# Fitting an antibody to the helical face of a FIMAH domain

How does an antibody cover a surface where acids, bases, amides and hydrophobic side chains lie side by side? Every polar group it buries gives up water and needs a partner in return. That is the problem posed by this helical site on a FIMAH domain-containing protein from Bacillaceae.

The target sequence: MKVLVEDFEEAGEFTSDNAAHSLNMHLTAVERFENQEAAEKVINHMNSFKLLLDQQKDNELISENAYETLQSASDILIDQWE

The starting antibody Fv: VH: DVQLQESGPSLVKPSQTLSLTCSVTGDDITDFKSSWIRKFPGNRLEYMGYVNFDGSLGYNPSLKSRISITRDTSKNQYYLDLNSVTTEDTATYYCANDLPQYWGQGTLVTVSA VL: DIVLTQSPATLSVTPGNSVSLSCRASQSVSNYLHWYQQKSHESPRLLIKYASRRDSGIPSRFSGSGSGTDFTLSINSVETEDFGMYFCQQGASTISTFGGGTKLEIK

The predicted pose of the binder on its target:
């Protein structure tokens, strides 16, 4: 998922550097929890990530394409760790 | 499981600063959002603010000029400072993690001359 | 600020009967709505997160439903340990808000 955020950032799908950076901070934490096999923490942080996506969309900081793609990827990841 | 415990004075005089500590065991405060919440007499809950897993802060706008939240990751503790208190700040103060998911036992702070 | 209105303020019930508690938001909170129980002299206890997901260890007689602005906590076959205060909380805003609570008491 971090590669997706970086690709969307390079494509200009975020209106500010801070928007992409905030998403990557959550994903860095999720990667750590994945490596620890800490499923509850993975799910909790991915739900926080989804909330941040909703907030960025509401504030027009993220394109609809990036928003929908990242929300779908988040749902898949959450389902894998359920 | 995460365990949180508030500590600090139970009585504070008007115009002073209320300072509380939350001691956390069972998990690392860098792994979740750390919050302060208070309950007024009459069962009204107010979310005061947080320090997130990454150290970023958020404060309730009604308190923003008076509130400060800090943490010490080496002690696994986080702190509340509320400046210029009045009797209207009398409440039970809770520390809590994430949504919140776990809450401390709560500490009653009375502001009285 | 997103205002959460809980109703009724007090709900009297005989154990064994089922109840529904309402929480209405002044604007959409999507599914970022959580329910807590607080008994006398205890800290709040998370029951339901994200509108409908029970927290770990919460009995199956508790369930949540709704999305957007209208939410319901249902308690099927109330037990004597269920009496106390129930609060809803929205997590959609950067700074959360809570409802005023519903007191569940023995009839």
């Amino acid at each position: 998922m971090k590669v997706l955020v970086e690709d969307f950032e390079e494509a200009g799908e975020f209106t500010s550097d801070n928007a992409a950076h905030s998403l990557n901070m959550h994903l860095t934490a999720v990667e750590r929890f994945e490596n620890q096999e800490a499923a509850e923490k993975v799910i909790n942080h991915m739900n926080s990530f989804k909330l941040l996506l909703d907030q960025q969309k509401d504030n027009e900081l993220i394109s609809e394409n990036a928003y929908e793609t990242l929300q779908s990827a988040s749902d898949i990841l959450i389902d894998q760790w359920e | 499981d995460v365990q949180l415990q508030e500590s600090g004075p139970s009585l504070v005089k008007p115009s002073q600063t209320l300072s509380l500590t939350c001691s956390v065991t069972g998990d690392d405060i860098t792994d979740f959002k750390s919050s302060w919440i208070r309950k007024f007499p009459g069962n009204r809950l107010e979310y005061m603010g947080y320090v997130n897993f990454d150290g970023s802060l958020g404060y309730n706008p009604s308190l923003k000029s008076r509130i400060s939240i800090t943490r010490d990751t080496s002690k696994n503790q986080y702190y509340l400072d509320l400046n210029s208190v009045t009797t209207e700040d009398t409440a039970t103060y809770y520390c809590a993690n994430d949504l919140p998911q776990y809450w401390g036992q709560g500490t009653l702070v009375t502001v009285s001359a | 600020d997103i205002v959460l209105t809980q109703s009724p303020a007090t709900l009297s019930v005989t154990p064994g009967n089922s109840v529904s508690l309402s929480c209405r938001a002044s604007q959409s909170v999507s599914n970022y709505l959580h329910w807590y129980q607080q008994k006398s002299h205890e800290s709040p206890r998370l029951l339901i997160k994200y509108a409908s997901r029970r927290d770990s260890g919460i009995p199956s007689r508790f369930s949540g439903s709704g999305s957007g602005t209208d939410f319901t906590l249902s308690i099927n076959s109330v037990e004597t340990e269920d009496f106390g205060m129930y609060f809803c909380q929205q997590g959609a805003s950067t700074i959360s808000t809570f409802g005023g609570g519903t007191k569940l008491e023995i009839k």

Numbering runs sequentially along each chain, without an antibody numbering scheme. Every structure and binding outcome here comes from computation, and none from measurement. Each design is made from, and compared with, the best so far, called the reference.

## The loops around the site

What should we expect from light-chain Y50E+S93Y, where Y50 rests against target N47 and S93 only grazes target Q55? Binding is likely to be severely impaired relative to the starting antibody. The variant cannot be placed reliably on the target. Losing the ring against N47 may be the cost, but we cannot separate that from the added bulk at position 93.

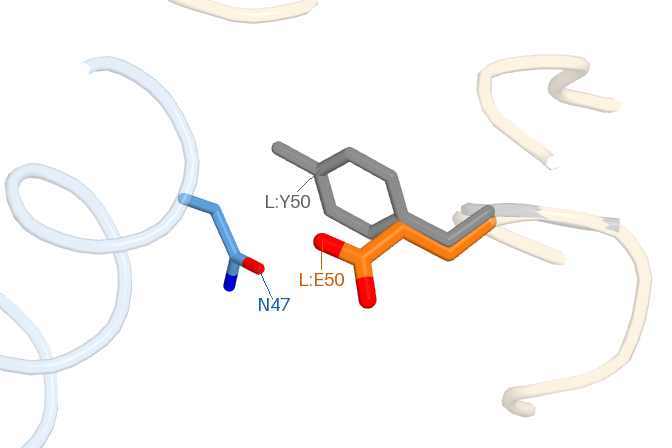
Light-chain Y50E is overlaid on the reference pose near target N47, with the old side chain gray, the new one orange and the target blue. Each close-up shows one of several predicted models, with close polar atoms joined by dashes; only those that persist from model to model count as bonds in the text.

How does heavy-chain D27L+D31E bind? Both CDR-H1 aspartates form salt bridges with target K41, and D31 also pairs with target R32, touches F33 and makes a backbone hydrogen bond with H45. The variant is predicted to bind far more weakly, with no dependable pose. Leucine removes one charge and glutamate pushes the other farther out, so either could upset the pairing with this basic patch.

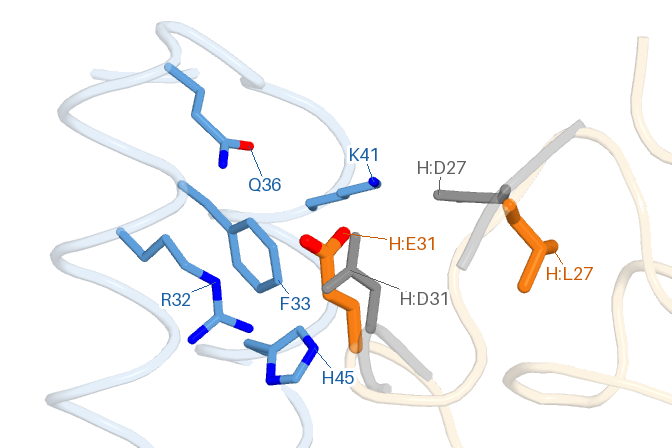
Heavy-chain D27L+D31E is overlaid on the reference pose beside target R32, F33, K41 and H45.

What does heavy-chain D98R + light-chain S30K do to recognition? D98, in CDR-H3, brushes target N44, while S30, in CDR-L1, has no lasting contact. Predicted recognition improves greatly, and this design becomes the reference.

Heavy-chain R98 forms a salt bridge with target E40, and light-chain K30 lies against target D54 and pairs with D58. Meanwhile, heavy-chain F32 settles against target K41, N44 and H45, and heavy-chain D27 loses its bridge to K41. Giving target acids positive partners probably explains the gain, although neither mutation is tested alone.

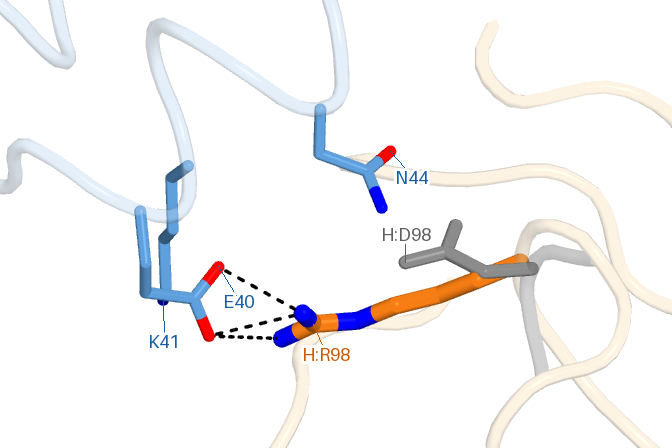
Heavy-chain D98R is shown with target E40, K41 and N44.

## The aromatic contacts and their neighbours

Is heavy-chain D31S + light-chain Y32T a better binder? Here D31 contacts target R32, F33 and H45. Y32 lies against target L51 and D54, hydrogen bonding to D54 and to the backbone of K50 and L51. No, it is predicted to be a much poorer binder, and its position is uncertain. The small replacements give up a charge and a ring, and probably cannot reach the old partners.

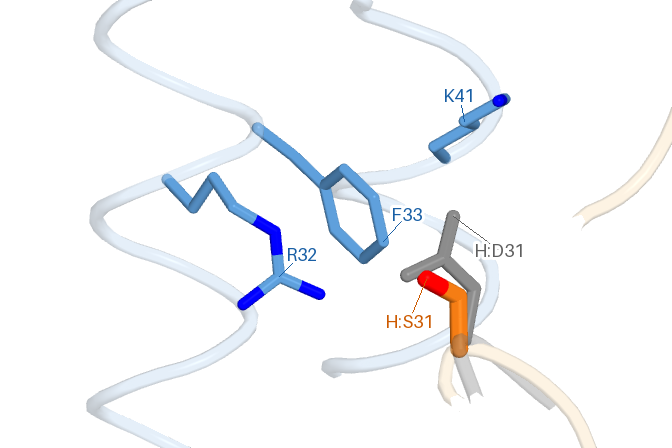
Heavy-chain D31S is laid onto the reference pose near target R32, F33 and K41.

Does binding get better or worse with light-chain Y32T+Y50F, which changes that same tyrosine and the one against target N47? Much worse, most likely. No reliable pose emerges. Phenylalanine keeps the ring at position 50, so suspicion falls on Y32T, though the missing hydroxyl of Y50 could matter too.

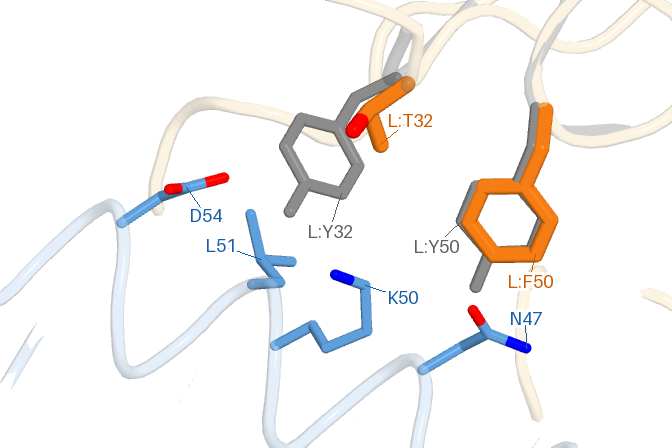
Light-chain Y32T+Y50F is overlaid on the reference pose with target N47, K50, L51 and D54.

What should follow from heavy-chain F32E, which swaps the ring against target K41, N44 and H45 for an acid? Binding is likely comparable, and the reference keeps F32. The glutamate forms a salt bridge with target K41, and heavy-chain D27 regains its own. Charge pairing seems to make up for the lost packing.

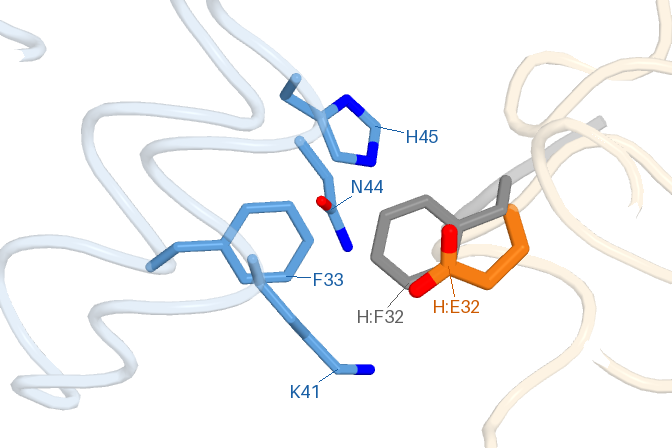
Heavy-chain F32E is shown among target F33, K41, N44 and H45.

How does heavy-chain Q101S + light-chain G91V bind, given that Q101 now only skims target N44 and G91 skims target L51? It is expected to bind far more weakly than the reference. The serine has no stable contact and the valine still hardly meets L51, while light-chain Y32 loses its hydrogen bonds to the backbone of target K50 and L51. Valine may nudge that tyrosine out of place, although the heavy-chain mutation could contribute.

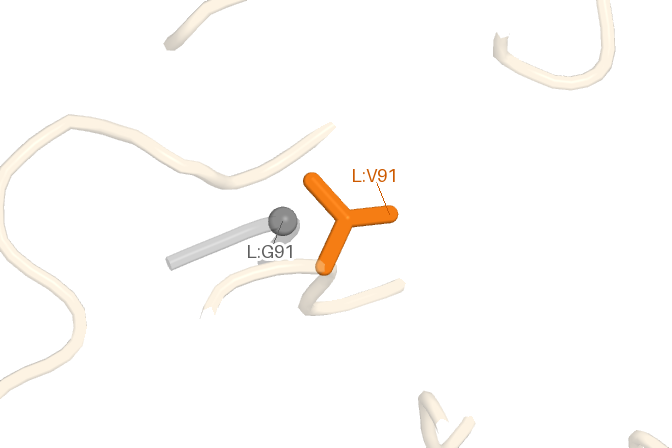
Light-chain G91V is shown with no target residue close enough to draw.

What happens to recognition with heavy-chain F53S + light-chain K30R? F53, in CDR-H2, covers target M25, H26 and H45, while K30 meets target D54 and D58. Predicted recognition suffers badly, and there is no trustworthy pose to inspect. Arginine preserves the charge whereas serine gives up a broad hydrophobic surface, making F53S the likelier cause.

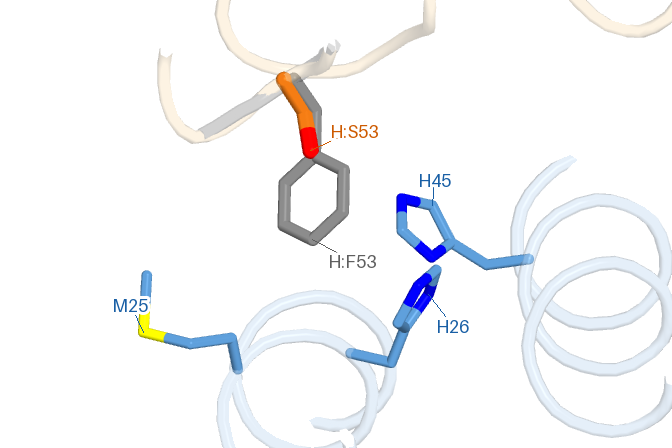
Heavy-chain F53S is laid onto the reference pose beside target M25, H26 and H45.

## The surroundings of target K41

Is heavy-chain D27R+F32W the better binder? D27 sits at the fringe of target K41, and F32 lies against target K41, N44 and H45. No, it is modelled as a far poorer one, without a settled pose. Arginine may repel the lysine, tryptophan may be too large for the space, or both.

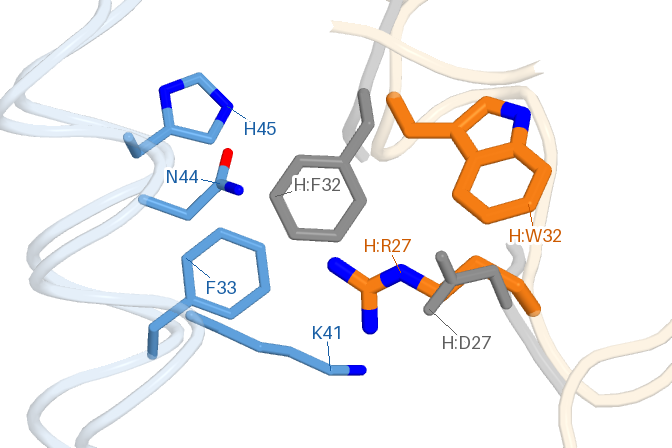
Heavy-chain D27R+F32W is overlaid on the reference pose near target F33, K41, N44 and H45.

Is binding better or worse with heavy-chain D27E, which lengthens the acid grazing target K41 by one methylene? Better, most likely, and E27 joins the reference. The contacts do not explain why: glutamate still only grazes K41, and light-chain Y32 loses its hydrogen bond to the backbone of target K50.

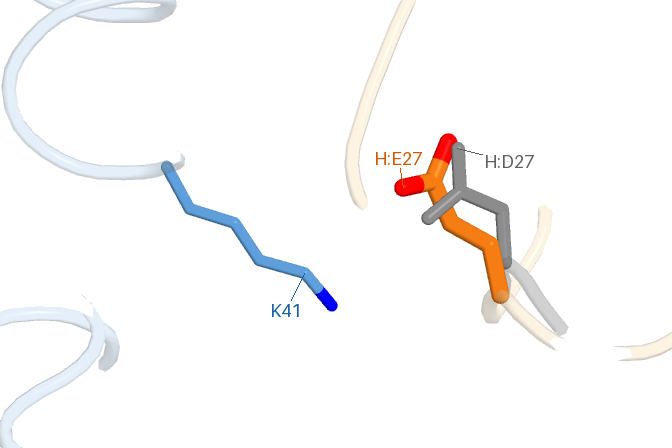
Heavy-chain D27E is shown with target K41.

## The surfaces near target L51 and H45

What do we expect from light-chain Y32R, when the tyrosine both rests on and hydrogen bonds with target L51 and D54? Binding is likely to be greatly impaired, and the variant finds no convincing pose. An arginine near an aspartate sounds attractive, but charge apparently cannot replace the flat ring and well-placed hydroxyl.

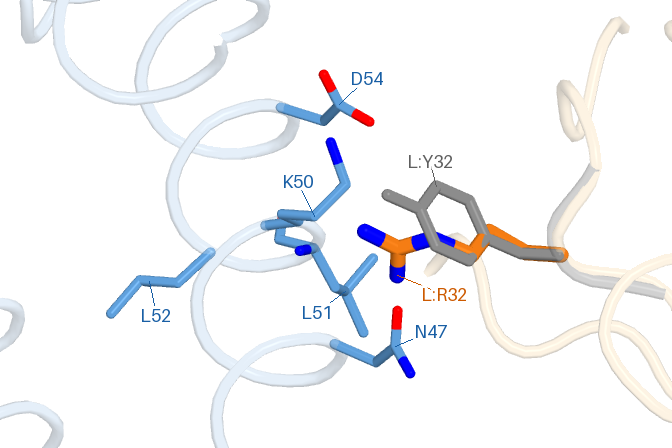
Light-chain Y32R is laid onto the reference pose near target N47, K50, L51 and D54.

How does heavy-chain D31M + light-chain Y32N bind? In this reference D31 pairs with both target R32 and K41 and contacts F33 and H45, while Y32 holds target L51 and D54. The prediction is much weaker binding, with no clear placement. Methionine cannot form salt bridges and asparagine lacks the ring, so both chains may lose their hold.

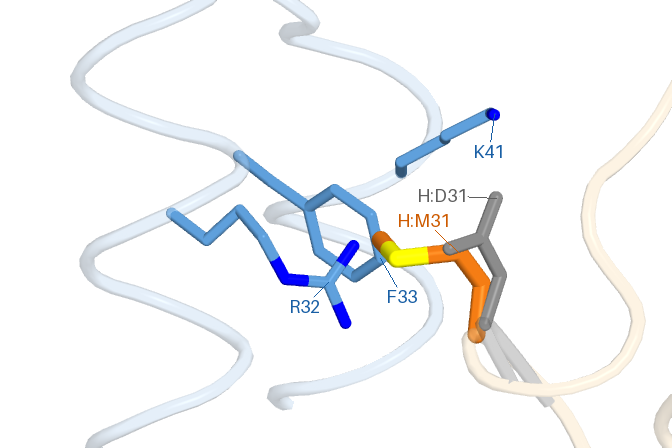
Heavy-chain D31M is overlaid on the reference pose beside target R32, F33 and K41.

How does heavy-chain F53L affect recognition, with the ring now lying across target M25, H26, A29 and H45? Computed recognition suffers greatly, and the new contacts cannot be assigned with confidence. Leucine is hydrophobic too, so this single mutation suggests that the patch needs the size or flat face of an aromatic ring.

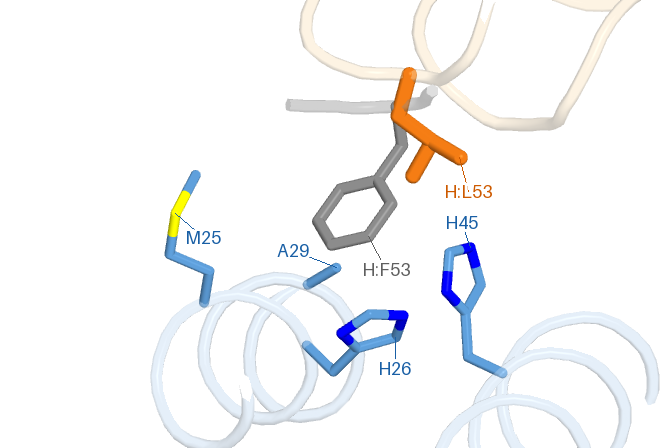
Heavy-chain F53L is shown with target M25, H26, A29 and H45.

Is heavy-chain F53L + light-chain A92D a better binder than the reference? It changes the same ring, along with a CDR-L3 alanine whose backbone hydrogen bonds to target Q55. No, it is predicted to be far poorer, again with an uncertain pose. F53L alone could account for that, so we learn little about the aspartate.

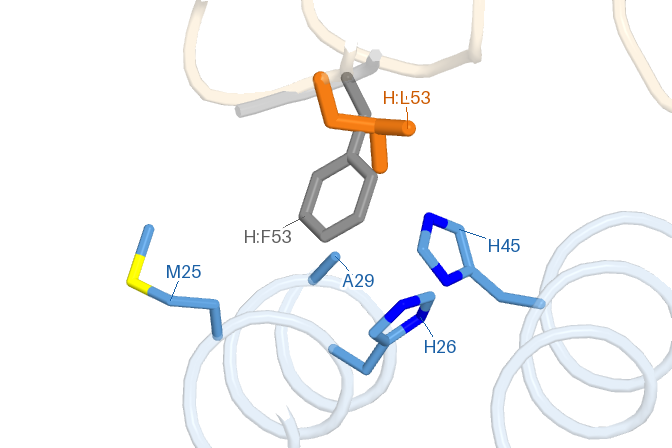
Heavy-chain F53L is laid onto the reference pose among target M25, H26, A29 and H45.

## The light-chain edge

Does binding get better or worse with light-chain R53N+A92Y, where R53 just brushes target N47 and A92 makes that backbone bond to target Q55? Better, most likely, and both mutations are kept. N53 has no persistent contact, while Y92 retains the backbone bond, lies against Q55 and hydrogen bonds to target D58. These additions point to the tyrosine, though removing the arginine may also help.

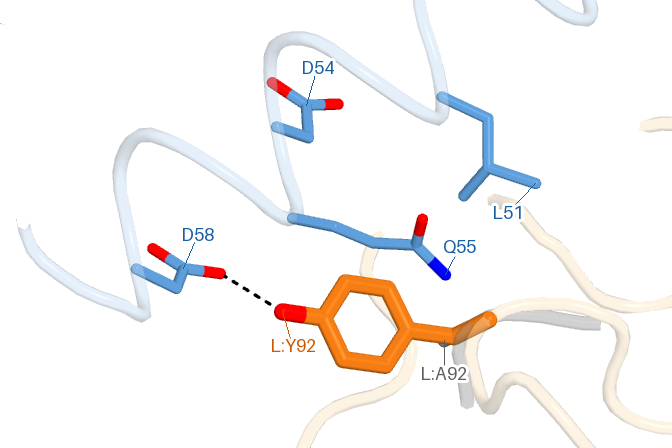
Light-chain A92Y is shown with target L51, D54, Q55 and D58.

## The whole interface

This last design is the best overall, carrying heavy-chain D27E+D98R and light-chain S30K+R53N+A92Y. It is predicted to bind far better than the starting antibody, and its interface is modelled with confidence.

Its sequence: VH: DVQLQESGPSLVKPSQTLSLTCSVTGEDITDFKSSWIRKFPGNRLEYMGYVNFDGSLGYNPSLKSRISITRDTSKNQYYLDLNSVTTEDTATYYCANRLPQYWGQGTLVTVSA VL: DIVLTQSPATLSVTPGNSVSLSCRASQSVKNYLHWYQQKSHESPRLLIKYASNRDSGIPSRFSGSGSGTDFTLSINSVETEDFGMYFCQQGYSTISTFGGGTKLEIK

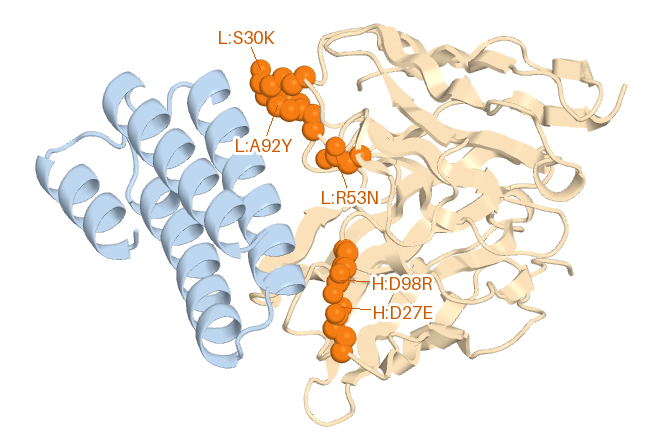
The final complex shows the target in pale blue, the antibody in pale orange and the side chains that differ from the start as orange spheres.

So what does this target want? The predictions favor aromatic rings at heavy-chain 53, where phenylalanine covers target M25, H26, A29 and H45, and at light-chain 32, where tyrosine meets target L51 and D54. Single mutations support both choices, and also favor glutamate over aspartate at heavy-chain 27.

On the less direct evidence of paired mutations, they favor complementary charges: aspartate at heavy-chain 31 for target R32 and K41, arginine at heavy-chain 98 for target E40, and lysine at light-chain 30 for target D58. Similar evidence supports tyrosines at light-chain 50, against target N47, and light-chain 92, against target Q55 and D58. Heavy-chain 32 accepts either phenylalanine or glutamate.

The predictions argue against trading the heavy-chain F53 or light-chain Y32 ring for mere hydrophobicity or charge. More tentatively, they warn against removing the CDR-H1 acids or adding bulk at light-chain G91, since even a residue that scarcely meets the target may help position one that does.